# Side-chain changes in a minibinder against a Weissella DUF2922 protein

The starting design is a 72-residue minibinder that lays one strand and two helices against its target, a DUF2922 domain-containing protein from Weissella (possibly a single domain of it).

Target sequence: MKELKMMFESTNPEKPNQKAILKMADVDETLTGAQVAAEMQKFASFTFVVNTHGEPRFGAPKAASFVTTEKRPVF

Starting design: SDADRAILRLRLADGRIITVEVDSDDPDDPDDPKFARQFRRNTKTADKDELNRFISIFAYLAFANGPPEFLQ

A model of the two together, with the target as the first chain:
């Protein structure tokens, strides 16, 4: 199973190191970093995707990675 | 534990369910459980076109080369 892990900069100036993470399963393996970053930039623009203070839940794109999980049967 | 995660389940127009997990790098983040509840409340009153654009991001990430329904 391949996941896309998207990490965003903090939108809380009192906690600048508090990063937001979106993880999504079953992503297209042909995505490029530029394509992912372009989509990540859109998340700050939605008026309903906000924290409890009305600020965007997700800040600027910081990093993205494909994460692969394998299960190896031992029994 | 998995009980502390905010999980979004998005239904695409073709009926597929995409699961998105919202998490943070900071384990002390008090907003993660509140975000899932607030997000569900906000989507009930969200602009339909805006909500569709939000869902379309995940559809693109799943099928950058076109979803299976475009092959028919």
């Amino acid at each position: 199973m391949k996941e896309l892990k998207m990490m965003f900069e903090s939108t809380n100036p009192e906690k600048p190191n508090q990063k937001a993470i979106l993880k999504m399963a079953d992503v297209d393996e042909t995505l490029t970093g530029a394509q992912v970053a372009a989509e990540m930039q859109k998340f700050a623009s939605f008026t309903f995707v906000v924290n409890t203070h009305g600020e965007p839940r997700f800040g600027a794109p910081k990093a993205a990675s494909f994460v692969t999980t394998e299960k190896r049967p031992v029994f | 534990s998995d009980a502390d995660r905010a999980i979004l389940r998005l239904r695409l127009a073709d009926g597929r369910i995409i699961t998105v997990e919202v998490d943070s790098d900071d384990p002390d983040d008090p907003d993660d459980p509140k975000f899932a509840r607030q997000f569900r409340r906000n989507t009930k009153t969200a602009d339909k076109d805006e909500l569709n654009r939000f869902i379309s991001i995940f559809a693109y990430l799943a099928f950058a080369n076109g979803p299976p329904e475009f092959l028919q």

Every structure and outcome here comes from prediction, and no binding has been measured.

The binder's second strand and the following loop pair with the target backbone at Lys19, Ile21 and Lys23. Its first helix lies along the target loop carrying Phe48, Thr52 and Arg57. Its second helix covers a hydrophobic surface running from target Phe46 and Phe43 to Met24 and Leu31. Each mutant is made from, and compared with, the template: the best design so far.

## p.Ser24Asn/p.Arg53Lys

The pair p.Ser24Asn/p.Arg53Lys is predicted to be neutral, so the starting design remains the template. Binder Ser24 grazes target residues 19 to 21, while asparagine finds no stable partner. On the second helix, lysine rests on target Phe46 as arginine does.

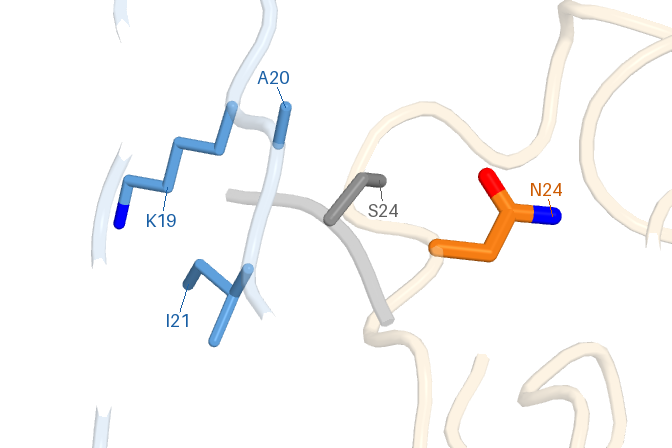
The p.Ser24Asn change, with the old side chain gray, the new one orange, and target Lys19, Ala20 and Ile21 blue. Here and below, any dashes link polar atoms that lie close in one sampled model; the text goes by what most predictions agree on, which may be fewer bonds.

## p.Val22Ile/p.Ser24Thr

The p.Val22Ile/p.Ser24Thr mutant scores far above the template and replaces it. Binder Ile22 keeps valine's contacts with target Leu22 and Phe58 and also reaches Arg57, while binder Thr24 settles against target Gln18. Each strand position gains one carbon, which may fill the interface better, but this mutant cannot divide the credit.

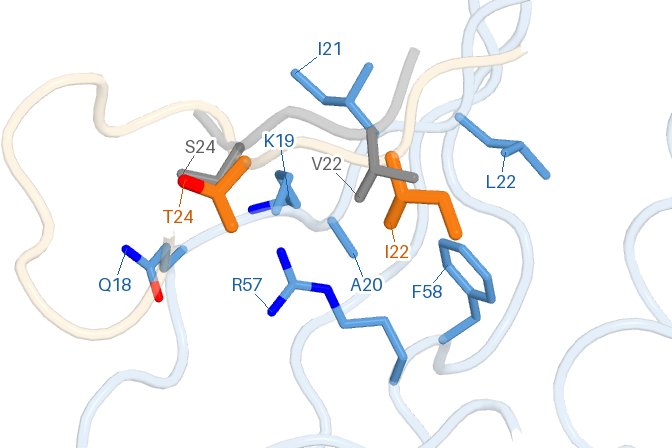
The p.Val22Ile/p.Ser24Thr changes beside target Gln18 through Leu22, Arg57 and Phe58.

## p.Glu21Leu

With p.Glu21Leu, the design scores level with the template, which stays. Leucine loses glutamate's packing against target Lys23 but preserves the backbone hydrogen bond to it. The main chain seems to matter most at this strand position.

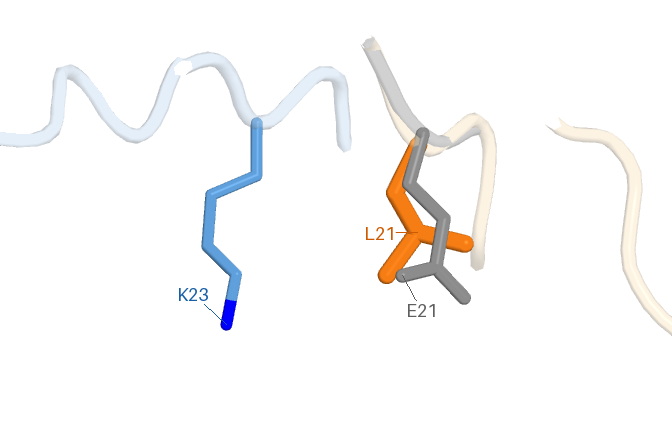
The p.Glu21Leu change next to target Lys23.

## p.Phe54Leu

The p.Phe54Leu change is expected to hurt badly and is dropped. From the second helix, binder Phe54 nestles among target Phe43, Phe46, Phe48 and Val49. Leucine still meets the phenylalanines but misses Val49, suggesting that this aromatic cluster needs the reach and flat face of a ring.

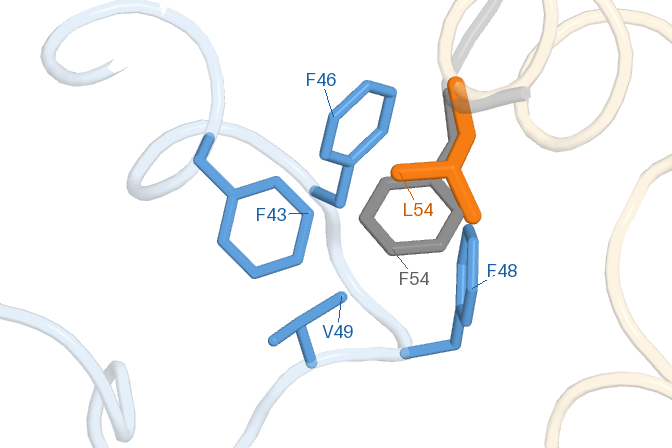
The p.Phe54Leu change among target Phe43, Phe46, Phe48 and Val49.

## p.Thr43Val/p.Phe58Asp

The p.Thr43Val/p.Phe58Asp mutant is a much poorer predicted binder and is set aside. Valine touches target Phe48 as threonine does. Binder Phe58, on the second helix, covers target Leu22, Met24 and Phe43, whereas aspartate holds no lasting contact. Placing a charge by this oily patch is the likelier cause.

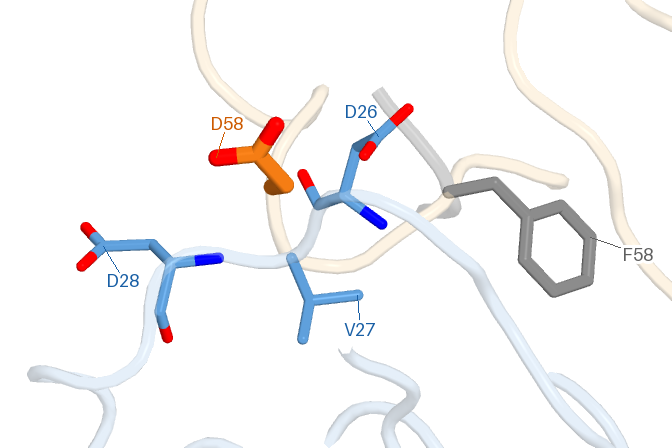
The p.Phe58Asp change with target Asp26, Val27 and Asp28, the old binder overlaid on the new pose.

## p.Thr43Ile/p.Phe58Tyr

Together, p.Thr43Ile/p.Phe58Tyr score far below the template and are not kept. Isoleucine maintains the contact with target Phe48. Tyrosine stays against target Met24 and Phe43 but loses Leu22. Its hydroxyl may suit the nonpolar site poorly, although both mutants at binder position 58 also remove Thr43, which could matter too.

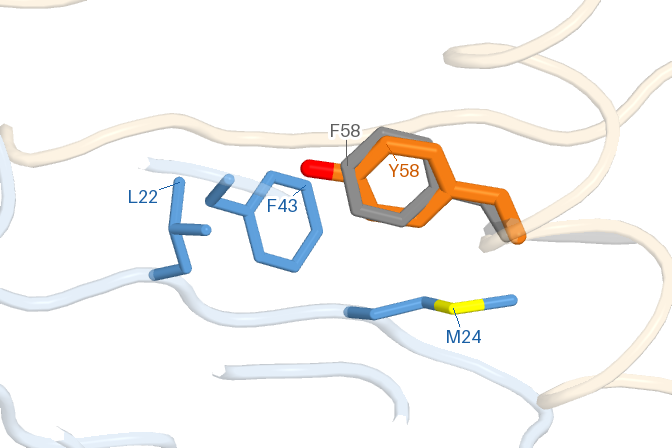
The p.Phe58Tyr change with target Leu22, Met24 and Phe43.

## p.Lys34Arg/p.Phe35Ile

The first-helix pair p.Lys34Arg/p.Phe35Ile is predicted to be strongly deleterious, leaving the template in place. Binder Lys34 only brushes target Thr52, and arginine engages nothing consistently. Binder Phe35 spans target Val50 and Arg57, while isoleucine reaches Arg57 alone, so the missing ring may account for the decline.

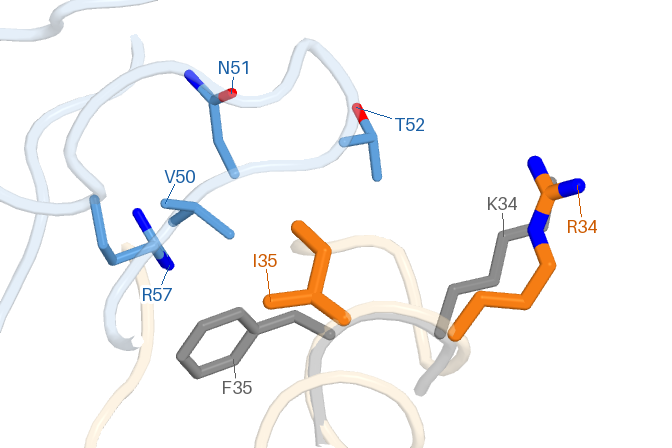
The p.Lys34Arg/p.Phe35Ile changes near target Val50, Asn51, Thr52 and Arg57.

## p.Arg16Asn/p.Ala62Arg

The p.Arg16Asn/p.Ala62Arg mutant scores far below the template and is discarded. Binder Arg16 hydrogen-bonds to the backbone of target Asp26, a link the shorter asparagine lacks. At binder position 62, arginine presses on target Met24 and Asp26, which alanine hardly meets. The lost bond, the added bulk or both could be responsible.

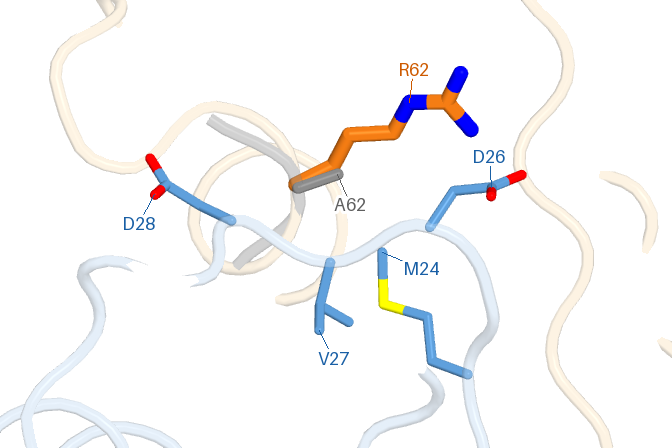
The p.Ala62Arg change beside target Met24, Asp26, Val27 and Asp28.

## p.Asp26Leu

A much poorer predicted binder results from p.Asp26Leu, and the template stands. Either side chain in this binder loop lies against target Gln18, so the direct contact explains little. Binder Thr24 and Asp25 both lose their packing on that glutamine, hinting that the aspartate at 26 helps shape the loop.

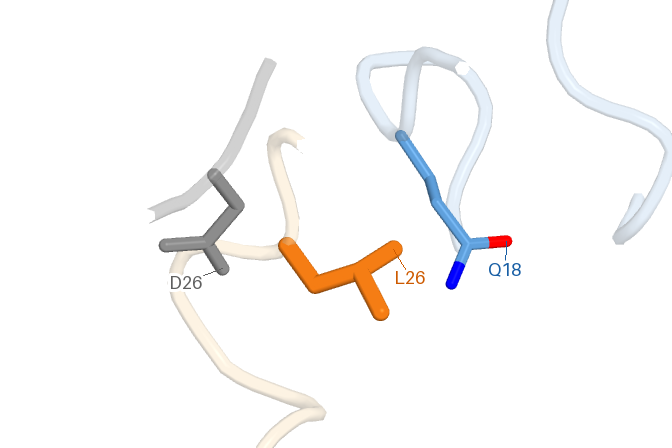
The p.Asp26Leu change with target Gln18, the old binder superimposed on the new pose.

## p.Glu21Phe

The p.Glu21Phe change is expected neither to help nor to hurt and is not adopted. Phenylalanine retains both the backbone hydrogen bond and the packing with target Lys23. As with leucine, the binder appears able to spare the negative charge here.

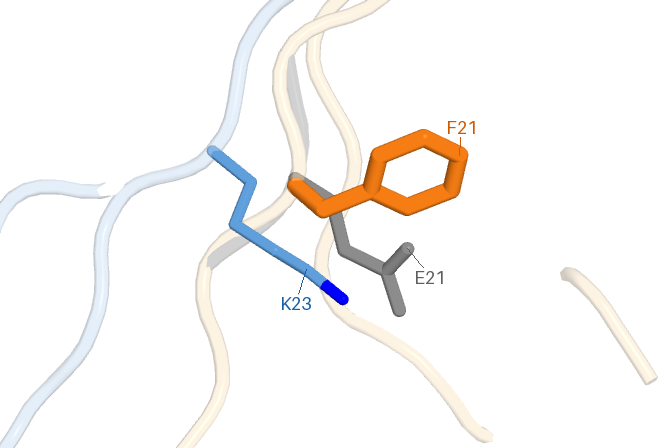
The p.Glu21Phe change alongside target Lys23.

## p.Asn42Tyr

The p.Asn42Tyr change is predicted to be highly deleterious and goes no further. Binder Asn42, in the first helix, both leans on target Phe48 and hydrogen-bonds to its backbone. Tyrosine keeps only the packing. A compact amide probably secures this target loop in a way the bulky ring cannot.

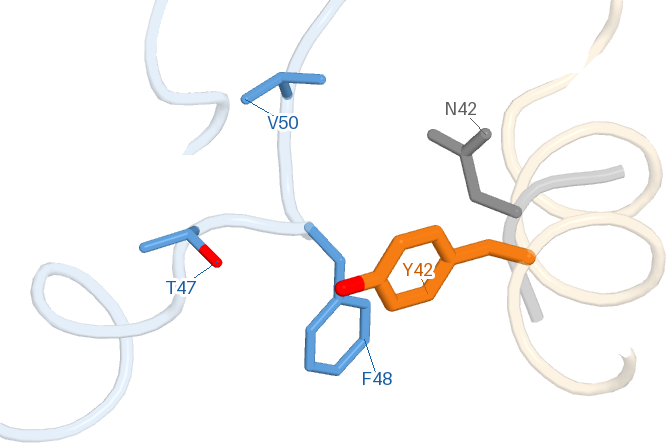
The p.Asn42Tyr change near target Thr47, Phe48 and Val50.

## p.Lys34Ile

The p.Lys34Ile mutant scores about the same as the template, which is retained. Isoleucine sits more fully against target Thr52, but binder Gln38 loses its hydrogen bonds to the target backbone at Val50 and Asn51. These effects may offset each other.

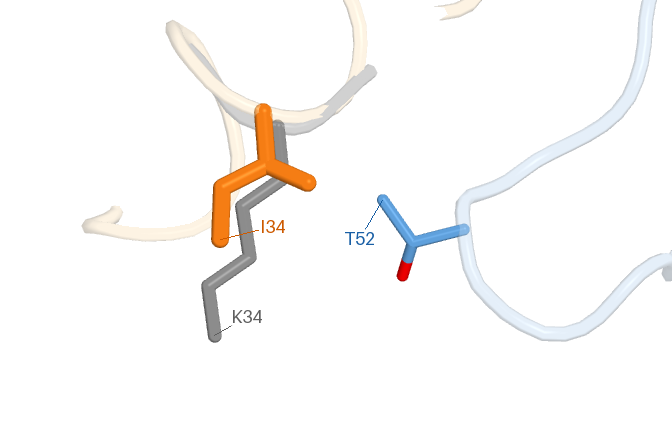
The p.Lys34Ile change next to target Thr52.

## p.Thr24Asn

The p.Thr24Asn change is expected to hurt greatly, so threonine stays. Both residues contact target Gln18, but with asparagine, binder Arg16 and Gln38 lose hydrogen bonds to the backbone of target Asp26 and Val50. Beta-branched threonine may hold the strand in better shape, which would also fit asparagine showing no advantage over serine earlier.

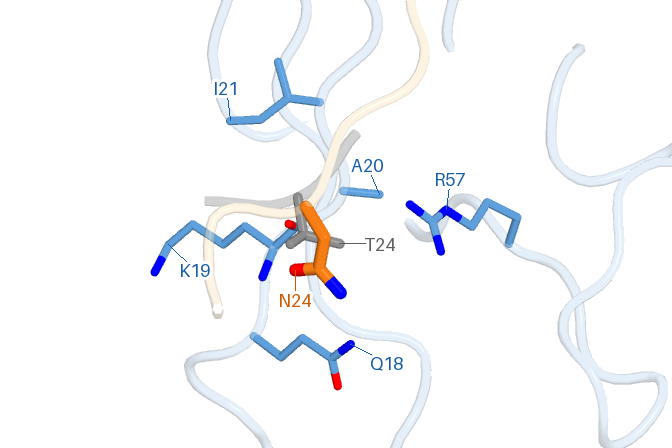
The p.Thr24Asn change with target Gln18 through Ile21 and Arg57.

## p.Asp32Leu

The p.Asp32Leu mutant is a better predicted binder and becomes the template. Binder Asp32, in the first helix, forms a salt bridge with target Arg57, which leucine merely skims. Elsewhere, binder Asp23 gains packing on target Ile21, and binder Thr24 gains a hydrogen bond to the backbone of target Lys19. The benefit may therefore be indirect, through a better-seated strand.

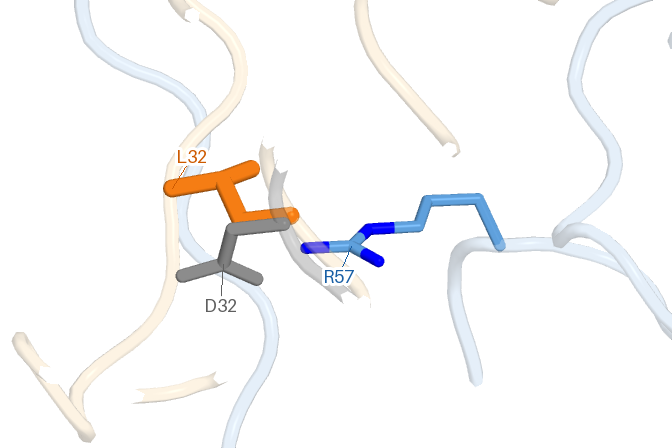
The p.Asp32Leu change beside target Arg57.

## p.Ile22Glu/p.Leu61Ile

The p.Ile22Glu/p.Leu61Ile mutant scores far below the new template and is dropped. Glutamate trades packing on target Arg57 and Phe58 for a salt bridge with that arginine. On the binder's second helix, Ile61 keeps target Met24, Leu31 and Glu39 but loses Met6 and Val36. Both changes give up nonpolar contact, and either could be costly.

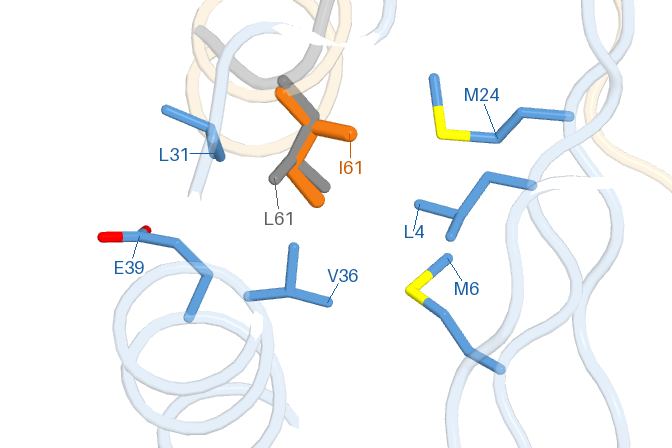
The p.Leu61Ile change among target Leu4, Met6, Met24, Leu31, Val36 and Glu39.

## p.Leu32Glu/p.Phe54Ile

The combination p.Leu32Glu/p.Phe54Ile is predicted to be severely deleterious and is not kept. Glutamate restores the salt bridge to target Arg57 and hydrogen-bonds to target Gln18. Isoleucine loses the ring's contacts with target Phe43 and Val49. The earlier leucine result points toward binder position 54, though returning an acid to position 32 may also contribute.

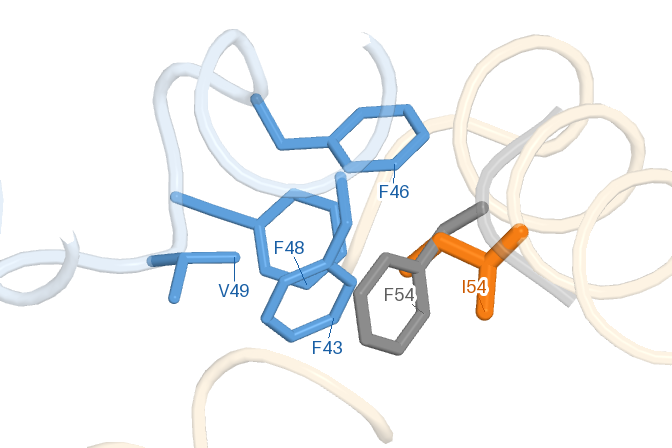
The p.Phe54Ile change with target Phe43, Phe46, Phe48 and Val49.

## p.Glu21Asp/p.Asp23Gln

With p.Glu21Asp/p.Asp23Gln, the design is a far poorer predicted binder, and the template holds. Strand pairing survives at both positions, but each loses its salt bridge to target Lys23. The hydrogen bond from the binder backbone at 23 to target Arg57 also disappears. Since position 21 tolerates other residues, losing Asp23 is the more plausible cause, though it is not isolated.

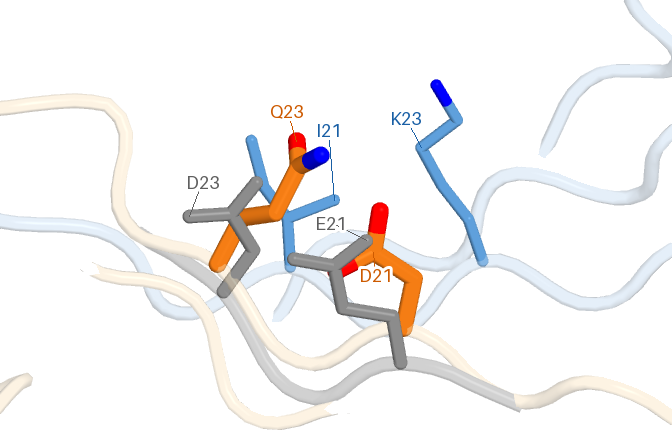
The p.Glu21Asp/p.Asp23Gln changes with target Ile21 and Lys23.

## p.Asp23Glu/p.Gln38His

The p.Asp23Glu/p.Gln38His mutant scores below the template and is set aside. Glutamate keeps the salt bridge to target Lys23, but its backbone no longer bonds to target Arg57. Histidine rests on target Thr52 in place of glutamine's hydrogen bonds to the target backbone at Val50 and Asn51. Either loss could explain the result.

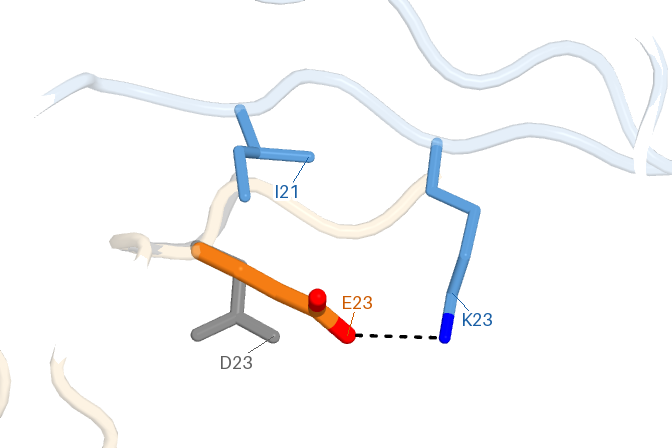
The p.Asp23Glu change near target Ile21 and Lys23.

## p.Phe63Gly

The p.Phe63Gly change is predicted to be beneficial and is carried forward. Binder Phe63, in the loop after the second helix, lies against target Asp28, Thr30 and Leu31, while glycine scarcely reaches Asp28. Binder Tyr60 now contacts target Leu31, and binder Leu61 gains packing on target Leu4 and a backbone hydrogen bond with target Asp28, while losing target Val36. Removing the ring may let the helix end settle more favorably.

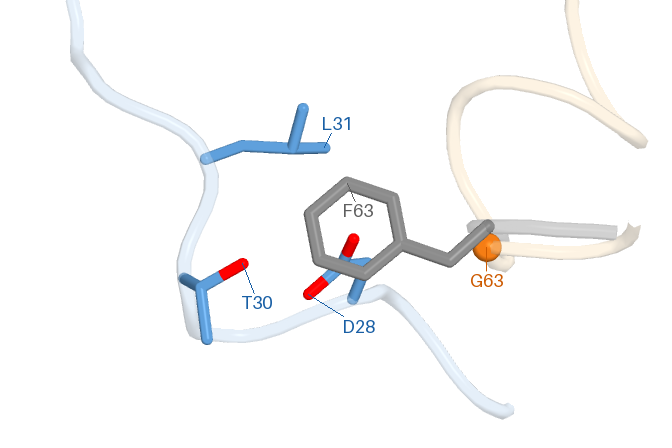
The p.Phe63Gly change beside target Asp28, Thr30 and Leu31.

## p.Val22Ile/p.Ser24Thr/p.Asp32Leu/p.Phe63Gly

The best design of the series carries these four changes. It scores far above the starting design, and its interface is predicted with confidence.

Final sequence: SDADRAILRLRLADGRIITVEIDTDDPDDPDLPKFARQFRRNTKTADKDELNRFISIFAYLAGANGPPEFLQ

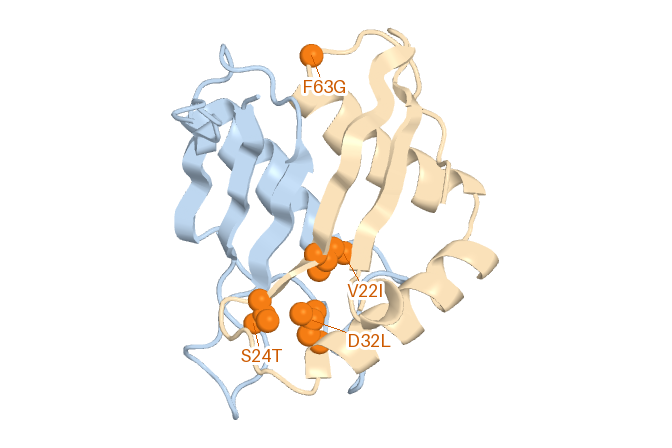
The whole final complex, with the target pale blue, the binder pale orange and the side chains that differ from the start as orange spheres.

## What this target wants from a binder

The predictions favor a binder strand paired with the target backbone from Lys19 to Ala25. It does best with beta-branched Ile22 and Thr24, and with Asp23 facing target Lys23. Binder position 21 accepts leucine or phenylalanine, whereas the following loop prefers aspartate to leucine at 26.

On the second helix, they favor large hydrophobic residues: binder Phe54 in the target's aromatic cluster, binder Phe58 over target Leu22 and Phe43, and binder Leu61 reaching target Met6. Along the first helix, binder Asn42 and Gln38 supply amides that bond to the target's loop backbone, with binder Phe35 packing nearby. Support is firmest for binder Thr24, Asp26, Asn42 and Phe54, each of which is changed alone.

The predictions argue against shrinking the ring at binder position 54 or putting a bulky ring at 42, and probably against acids at 22 or 58. Direct contact is not always an advantage: leucine at 32 and glycine at 63 each touch the target less than the residues they replace, yet both are expected to help, apparently by letting other parts of the binder fit better.